Substitutions in an antibody Fv against a Dyadobacter ferric uptake regulator family protein

The target is a ferric uptake regulator family protein from Dyadobacter: MSIEEQILLYFDENNLRRSSKKILVAKYLTAYQTEVAAETLWIMIRQKRMNISIASVYQALKWLVDLGYATKILKGRKTLYQIKETTPLSN

The starting binder is an antibody Fv: VH: EVQLQESGPSLVKPSQTLSLTCSVTGDSVSSGRWNWIRKFPGNKLEYMGYINRNEFISYNPSLESRISITRDTSKNQYYLQLNSVTTEDTATYFCARSGNDRVLDYWGQGTTLTVSS VL: QAVVTQESALTTSPGETVTLTCRSSTGAITPVIYANWVQEKPDHLFTGLIGGTSNRIPGVPARFSGSLIGDKAALTITGAQTEDEAIYFCALSTVFTAVFGGGTKLTVL

Residues are numbered sequentially along each chain, not by an antibody scheme. The site includes a target helix bearing Lys27, Tyr28, Thr30 and Ala31, the following loop from Tyr32 to Thr34, and nearby Glu85. The heavy chain covers the loop and the end of the helix, while the light chain spans from that helix to target Ile43, Met44 and Gln47. All structures and outcomes here are computed predictions, and none has been checked by experiment. Each variant is made from, and compared with, the best design so far, called the incumbent.

Heavy-chain Tyr50 grazes target Ala31, while heavy-chain Arg53 hydrogen-bonds to the backbone of target Gln33 and forms a salt bridge with Glu85. What do Y50R and R53N do together?

Predicted affinity is lower, and the variant has no reliable binding pose. Losing the charge pair with target Glu85 is a plausible cause, though the new arginine may also contribute.

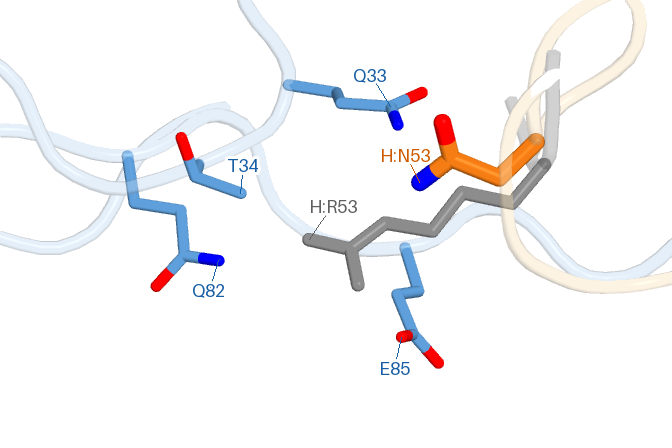
Heavy-chain R53N is overlaid on the earlier pose near target Gln33 and Glu85, with the old side chain gray, the new one orange and target residues blue. In every panel, a dashed line is a polar contact in that particular model; the text counts only contacts that most of the models share.

Heavy-chain Asn54 rests against target Thr30, and light-chain Ile33 just reaches target Gln47. How does N54K fare alongside I33S?

The pair is predicted to be deleterious, and its contacts are uncertain. Lysine might seem a good partner for nearby target Glu85, but no benefit is apparent, and either substitution could be responsible.

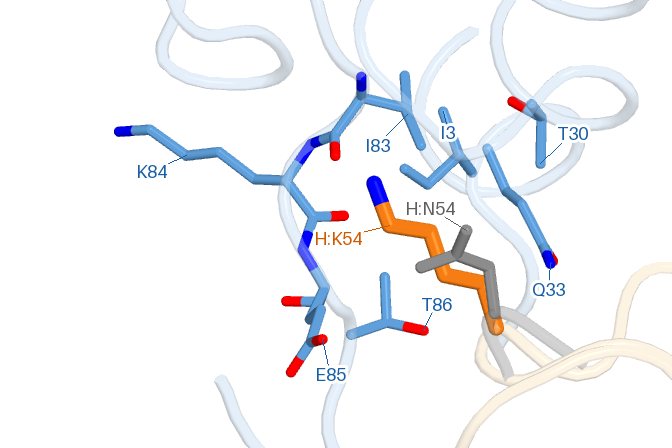
Heavy-chain N54K is overlaid on the earlier pose near target Thr30, Ile83 and Glu85.

Heavy-chain Arg33 hydrogen-bonds to the backbone of target Ala31, heavy-chain Arg53 engages target Gln33 and Glu85, and heavy-chain Asn100 lies against target Thr34. What follows from R33H, R53T and N100S?

Predicted affinity falls. No dependable pose emerges, but each replacement is shorter than the original and may fail to reach its partner.

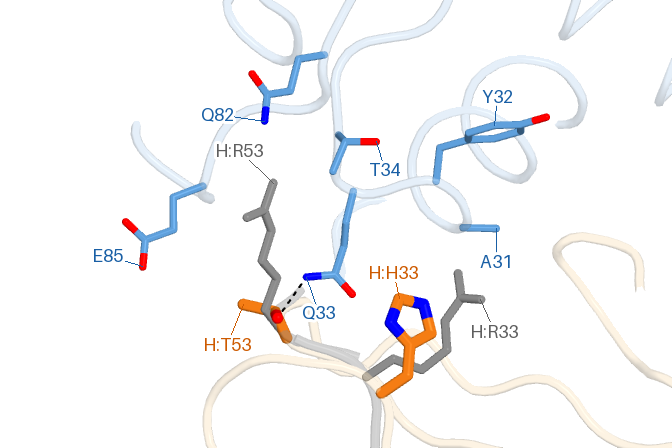
Heavy-chain R53T and R33H are shown with target Ala31, Gln33 and Glu85.

Suppose heavy-chain R33Y is paired with light-chain T30N, changing the residues that hydrogen-bond to the target's Ala31 backbone and Gln47, respectively. Which way does the prediction move?

It moves toward lower affinity, with the pose unresolved. Both new side chains can form hydrogen bonds, but such bonds depend on distance and direction, which either substitution may upset.

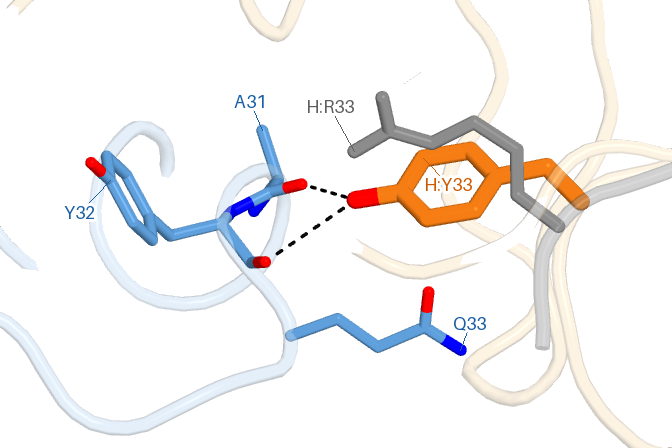
Heavy-chain R33Y appears beside target Ala31, Tyr32 and Gln33.

What if heavy-chain Asn54, which touches target Thr30, is changed alone by N54D?

The substitution is predicted to be deleterious, so the starting design remains the incumbent. The new contacts are unknown. Since aspartate has nearly the shape of asparagine, its negative charge near target Glu85 is the likely difficulty.

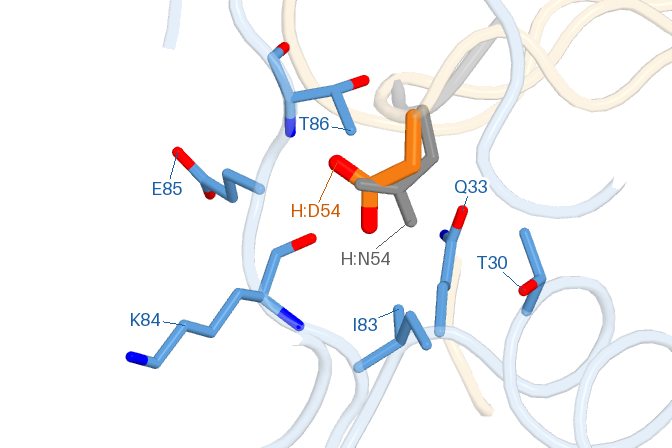
Heavy-chain N54D is overlaid on the earlier pose beside target Thr30 and Glu85.

What if that same neighbour of target Thr30 is changed by heavy-chain N54L?

Predicted affinity is higher, and this variant becomes the incumbent. Heavy-chain Leu54 keeps the contact with target Thr30 and also meets Gln33, Ile83 and Glu85, while light-chain Val95 gains contact with target Tyr28. Leucine probably suits the nonpolar surface offered by target Ile83 and the carbon atoms of its polar neighbours, covering it without having to strip water from an amide.

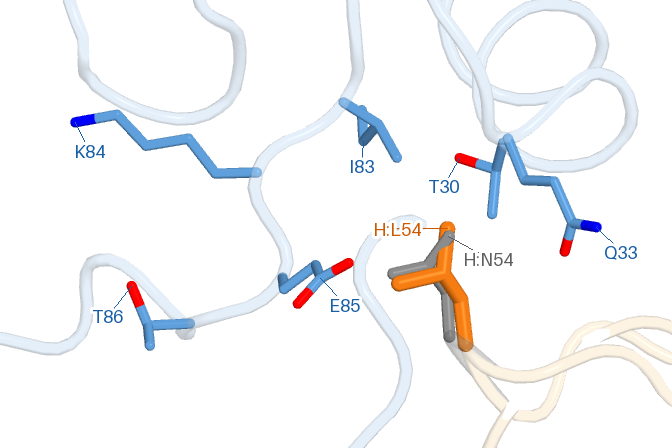
Heavy-chain N54L is shown among target Thr30, Gln33, Ile83 and Glu85.

In CDR-L3, light-chain Phe96 lies across target Lys27, Tyr28 and Ala31. What is the effect of F96A?

Predicted affinity is far lower, and the binder cannot be placed with confidence. A methyl group presumably cannot cover the helix face as the aromatic ring does.

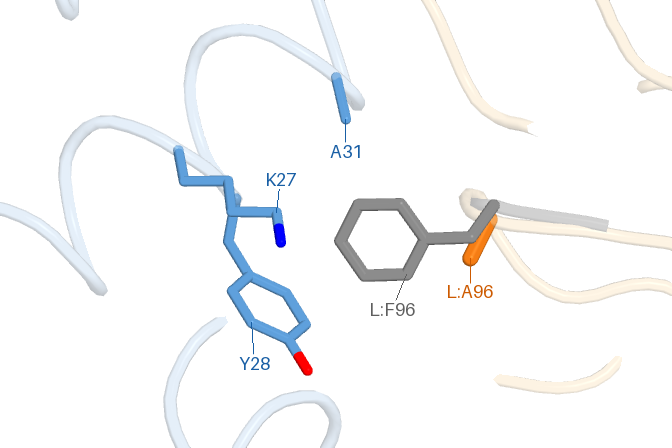
Light-chain F96A is overlaid on the earlier pose with target Lys27, Tyr28 and Ala31.

Heavy-chain Leu54 covers the patch around target Ile83, light-chain Tyr34 brushes target Tyr32, and light-chain Phe96 sits on the helix at target Tyr28. How do L54R, Y34S and F96L fare together?

They are predicted to be strongly deleterious. With no trustworthy pose, the cause could be the loss of aromatic rings, the charge placed on a partly nonpolar patch, or both.

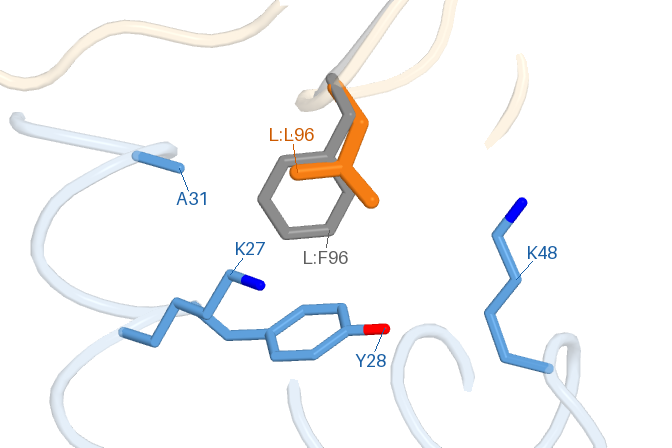
Light-chain F96L is overlaid on the earlier pose with target Lys27, Tyr28, Ala31 and Lys48.

Heavy-chain Leu54 contacts target Thr30, Gln33, Ile83 and Glu85. What does L54S do by itself?

Predicted affinity drops steeply, and the pose is uncertain. Serine is probably too short and polar to cover this patch, consistent with leucine's advantage over asparagine.

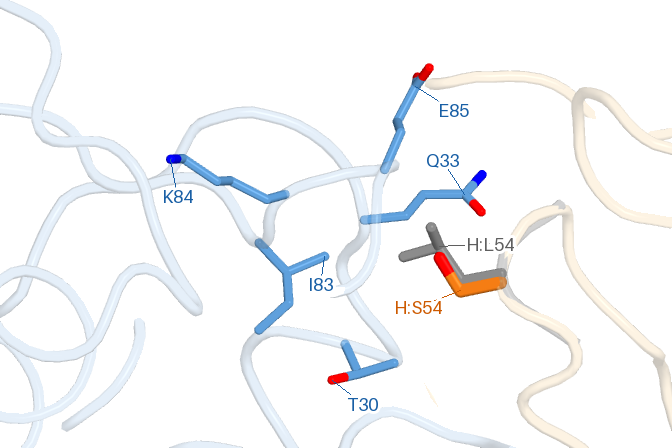
Heavy-chain L54S is overlaid on the earlier pose among target Thr30, Gln33, Ile83 and Glu85.

In the incumbent, light-chain Ile33 of CDR-L1 leans on target Gln47. What happens with I33H?

Predicted affinity is lower, leaving N54L as the only substitution carried forward. No reliable contacts are available. Histidine, like the serine tried earlier, is more polar than isoleucine, which may be better at packing here or supporting its own loop.

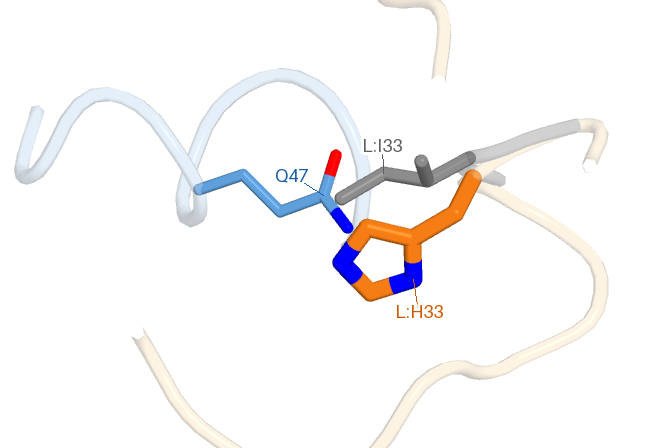
Light-chain I33H is shown next to target Gln47.

Heavy-chain Arg53 engages target Gln33 and Glu85, heavy-chain Leu54 covers the Ile83 patch, and heavy-chain Gly99 has no persistent target contact. What comes of R53K, L54Y and G99F?

The combination is predicted to be beneficial, and all three pass into the incumbent. Heavy-chain Lys53 preserves the salt bridge and hydrogen-bonds through its backbone to target Gln33. Heavy-chain Tyr54 lies against target Thr30, Gln33 and Ile83 and hydrogen-bonds to Glu85, while heavy-chain Phe99 finds no steady partner on the target.

The pose also shifts. Heavy-chain Arg33 moves its hydrogen bonding from target Ala31 to Gln33, and heavy-chain Asn52 does the reverse. Heavy-chain Phe56 gains contact with target Tyr28 as light-chain Val95 loses it. Tyrosine's broad ring and polar tip plausibly suit this mixed surface, but no single substitution can be credited.

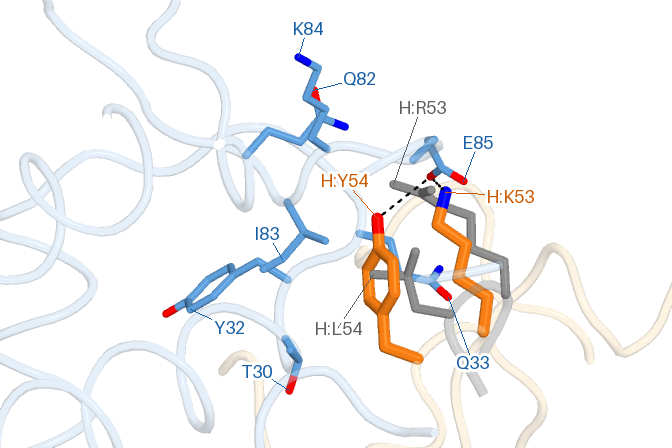
Heavy-chain L54Y and R53K are shown with target Thr30, Gln33, Ile83 and Glu85.

Light-chain Val95 nestles among target Ala31, Tyr32 and Met44. How does V95P compare?

Its predicted affinity is much lower, with no well-defined pose. Proline is also nonpolar, but it restricts the backbone and lacks an amide hydrogen, so it may distort CDR-L3 and displace neighbouring light-chain Phe96.

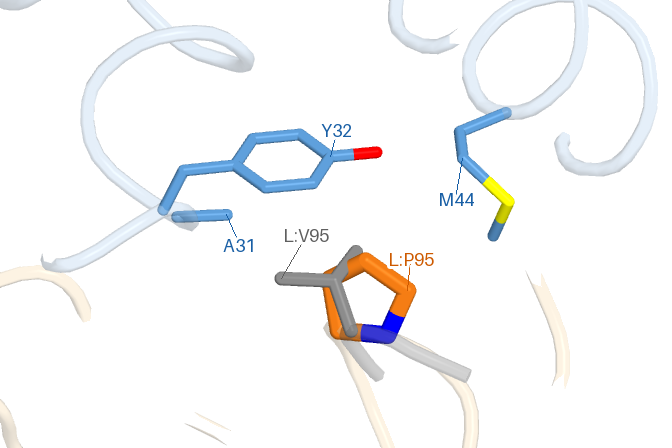
Light-chain V95P appears with target Ala31, Tyr32 and Met44.

Heavy-chain Arg102 makes no lasting target contact, whereas light-chain Val32 now touches target Thr40, Ile43 and Met44. What do R102W and V32W bring?

Predicted affinity rises, and both substitutions join the incumbent. Light-chain Trp32 rests on target Ile43 and Met44, without the Thr40 contact, and heavy-chain Trp102 has no consistent target contact. The large indole may cover those hydrophobic helix residues better, but the contacts alone do not explain the gain, and an indirect effect of R102W is possible.

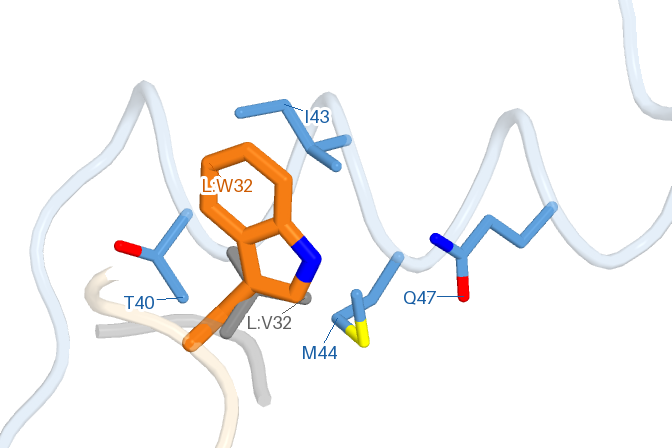
Light-chain V32W is shown against target Thr40, Ile43, Met44 and Gln47.

Heavy-chain Tyr50 skims target Ala31. Heavy-chain Asp101 touches target Tyr32 and hydrogen-bonds to Thr34 and the Gln33 backbone, while light-chain Val95 meets target Ala31, Tyr32 and Met44. What results from Y50L, D101Q and V95I?

The set is predicted to be highly deleterious and gives no dependable pose. The longer glutamine may disrupt aspartate's hydrogen bonds, or isoleucine may crowd the space valine fills, though neither effect is separable from the loss of the tyrosine.

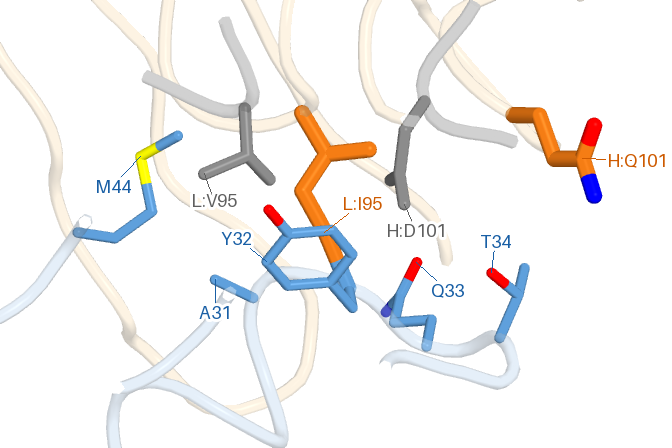
Light-chain V95I and heavy-chain D101Q are shown with target Ala31, Tyr32, Gln33, Thr34 and Met44.

Heavy-chain Tyr54 lies on target Thr30, Gln33 and Ile83. What does Y54N, which restores the starting residue, do in this setting?

Predicted affinity is far lower. Heavy-chain Asn54 touches target Thr30 and hydrogen-bonds to its backbone, but misses Gln33 and Ile83. Heavy-chain Lys53 loses its backbone bond to target Gln33, heavy-chain Phe56 loses target Tyr28, and light-chain Val95 loses target Met44, although light-chain Phe96 gains target Ala31. A new hydrogen bond apparently cannot replace the ring's packing, which may also steady the wider interface.

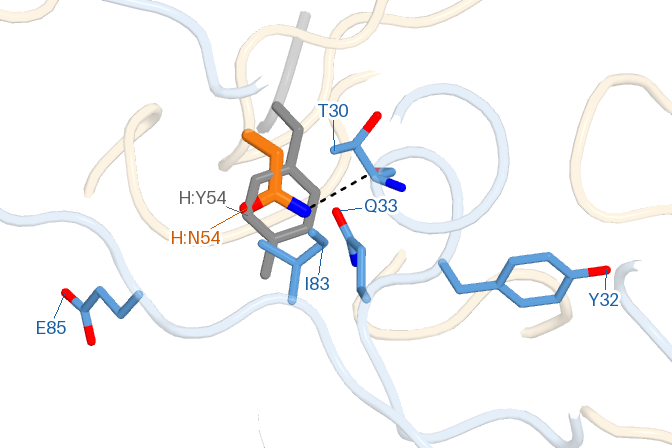
Heavy-chain Y54N is shown among target Thr30, Gln33, Ile83 and Glu85.

Heavy-chain Gly32 and Ser98 make only glancing contact with target Gln33, and heavy-chain Asn100 rests on target Thr34. What is the effect of G32L, S98L and N100G?

Predicted affinity is much lower, and the incumbent stands. Heavy-chain Leu32 still only grazes target Gln33, and heavy-chain Leu98 and Gly100 have no stable target contacts. Heavy-chain Asn52 and Asp101 lose their hydrogen bonds to the target backbone at Ala31 and Gln33, respectively. Added bulk and a more flexible CDR-H3 may unsettle this polar network.

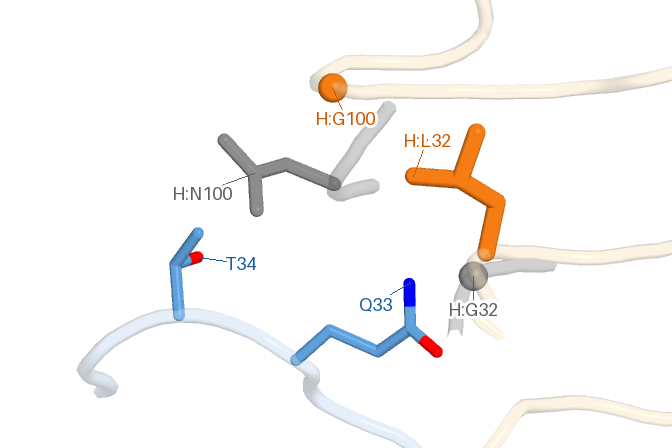
Heavy-chain N100G and G32L are shown near target Gln33 and Thr34.

The best design overall carries heavy-chain R53K, N54Y, G99F and R102W with light-chain V32W. Its modelled interface is confident, and its predicted affinity is far higher than that of the start. Its sequence is: VH: EVQLQESGPSLVKPSQTLSLTCSVTGDSVSSGRWNWIRKFPGNKLEYMGYINKYEFISYNPSLESRISITRDTSKNQYYLQLNSVTTEDTATYFCARSFNDWVLDYWGQGTTLTVSS VL: QAVVTQESALTTSPGETVTLTCRSSTGAITPWIYANWVQEKPDHLFTGLIGGTSNRIPGVPARFSGSLIGDKAALTITGAQTEDEAIYFCALSTVFTAVFGGGTKLTVL

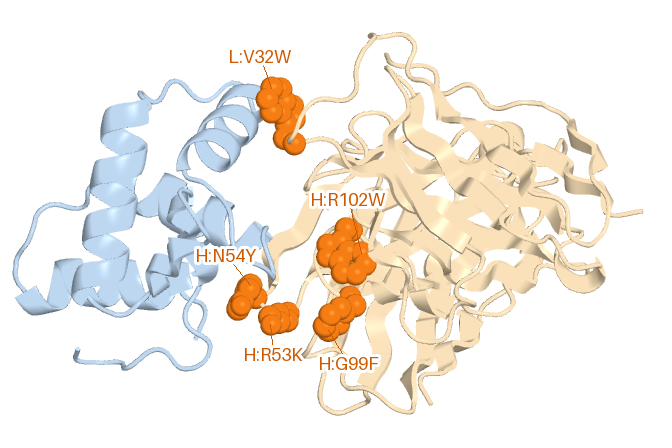
The whole final complex is shown with the target pale blue, the binder pale orange and the side chains that differ from the start as orange spheres.

Against this target, the predictions most clearly favor a large, uncharged side chain at heavy-chain position 54, such as leucine or tyrosine, spanning target Thr30, Gln33 and Ile83. They also favor nonpolar cover for the helices. In the best design, heavy-chain Phe56 and light-chain Val95 flank target Ala31, light-chain Phe96 meets target Tyr28, Met44 and Lys48, and light-chain Trp32 lies on target Ile43 and Met44. That tryptophan, like heavy-chain Phe99 and Trp102, is supported only in combination with other substitutions.

Around the target's loops, the favored designs keep polar partners: a positive charge at heavy-chain position 53 for target Glu85, hydrogen bonds from heavy-chain Arg33, Asn52 and Asp101 to the target backbone, and heavy-chain Asn100 against target Thr34. The predictions argue against small polar or acidic residues at heavy-chain position 54 and, in the light chain, against alanine at 96, proline at 95 and histidine at 33.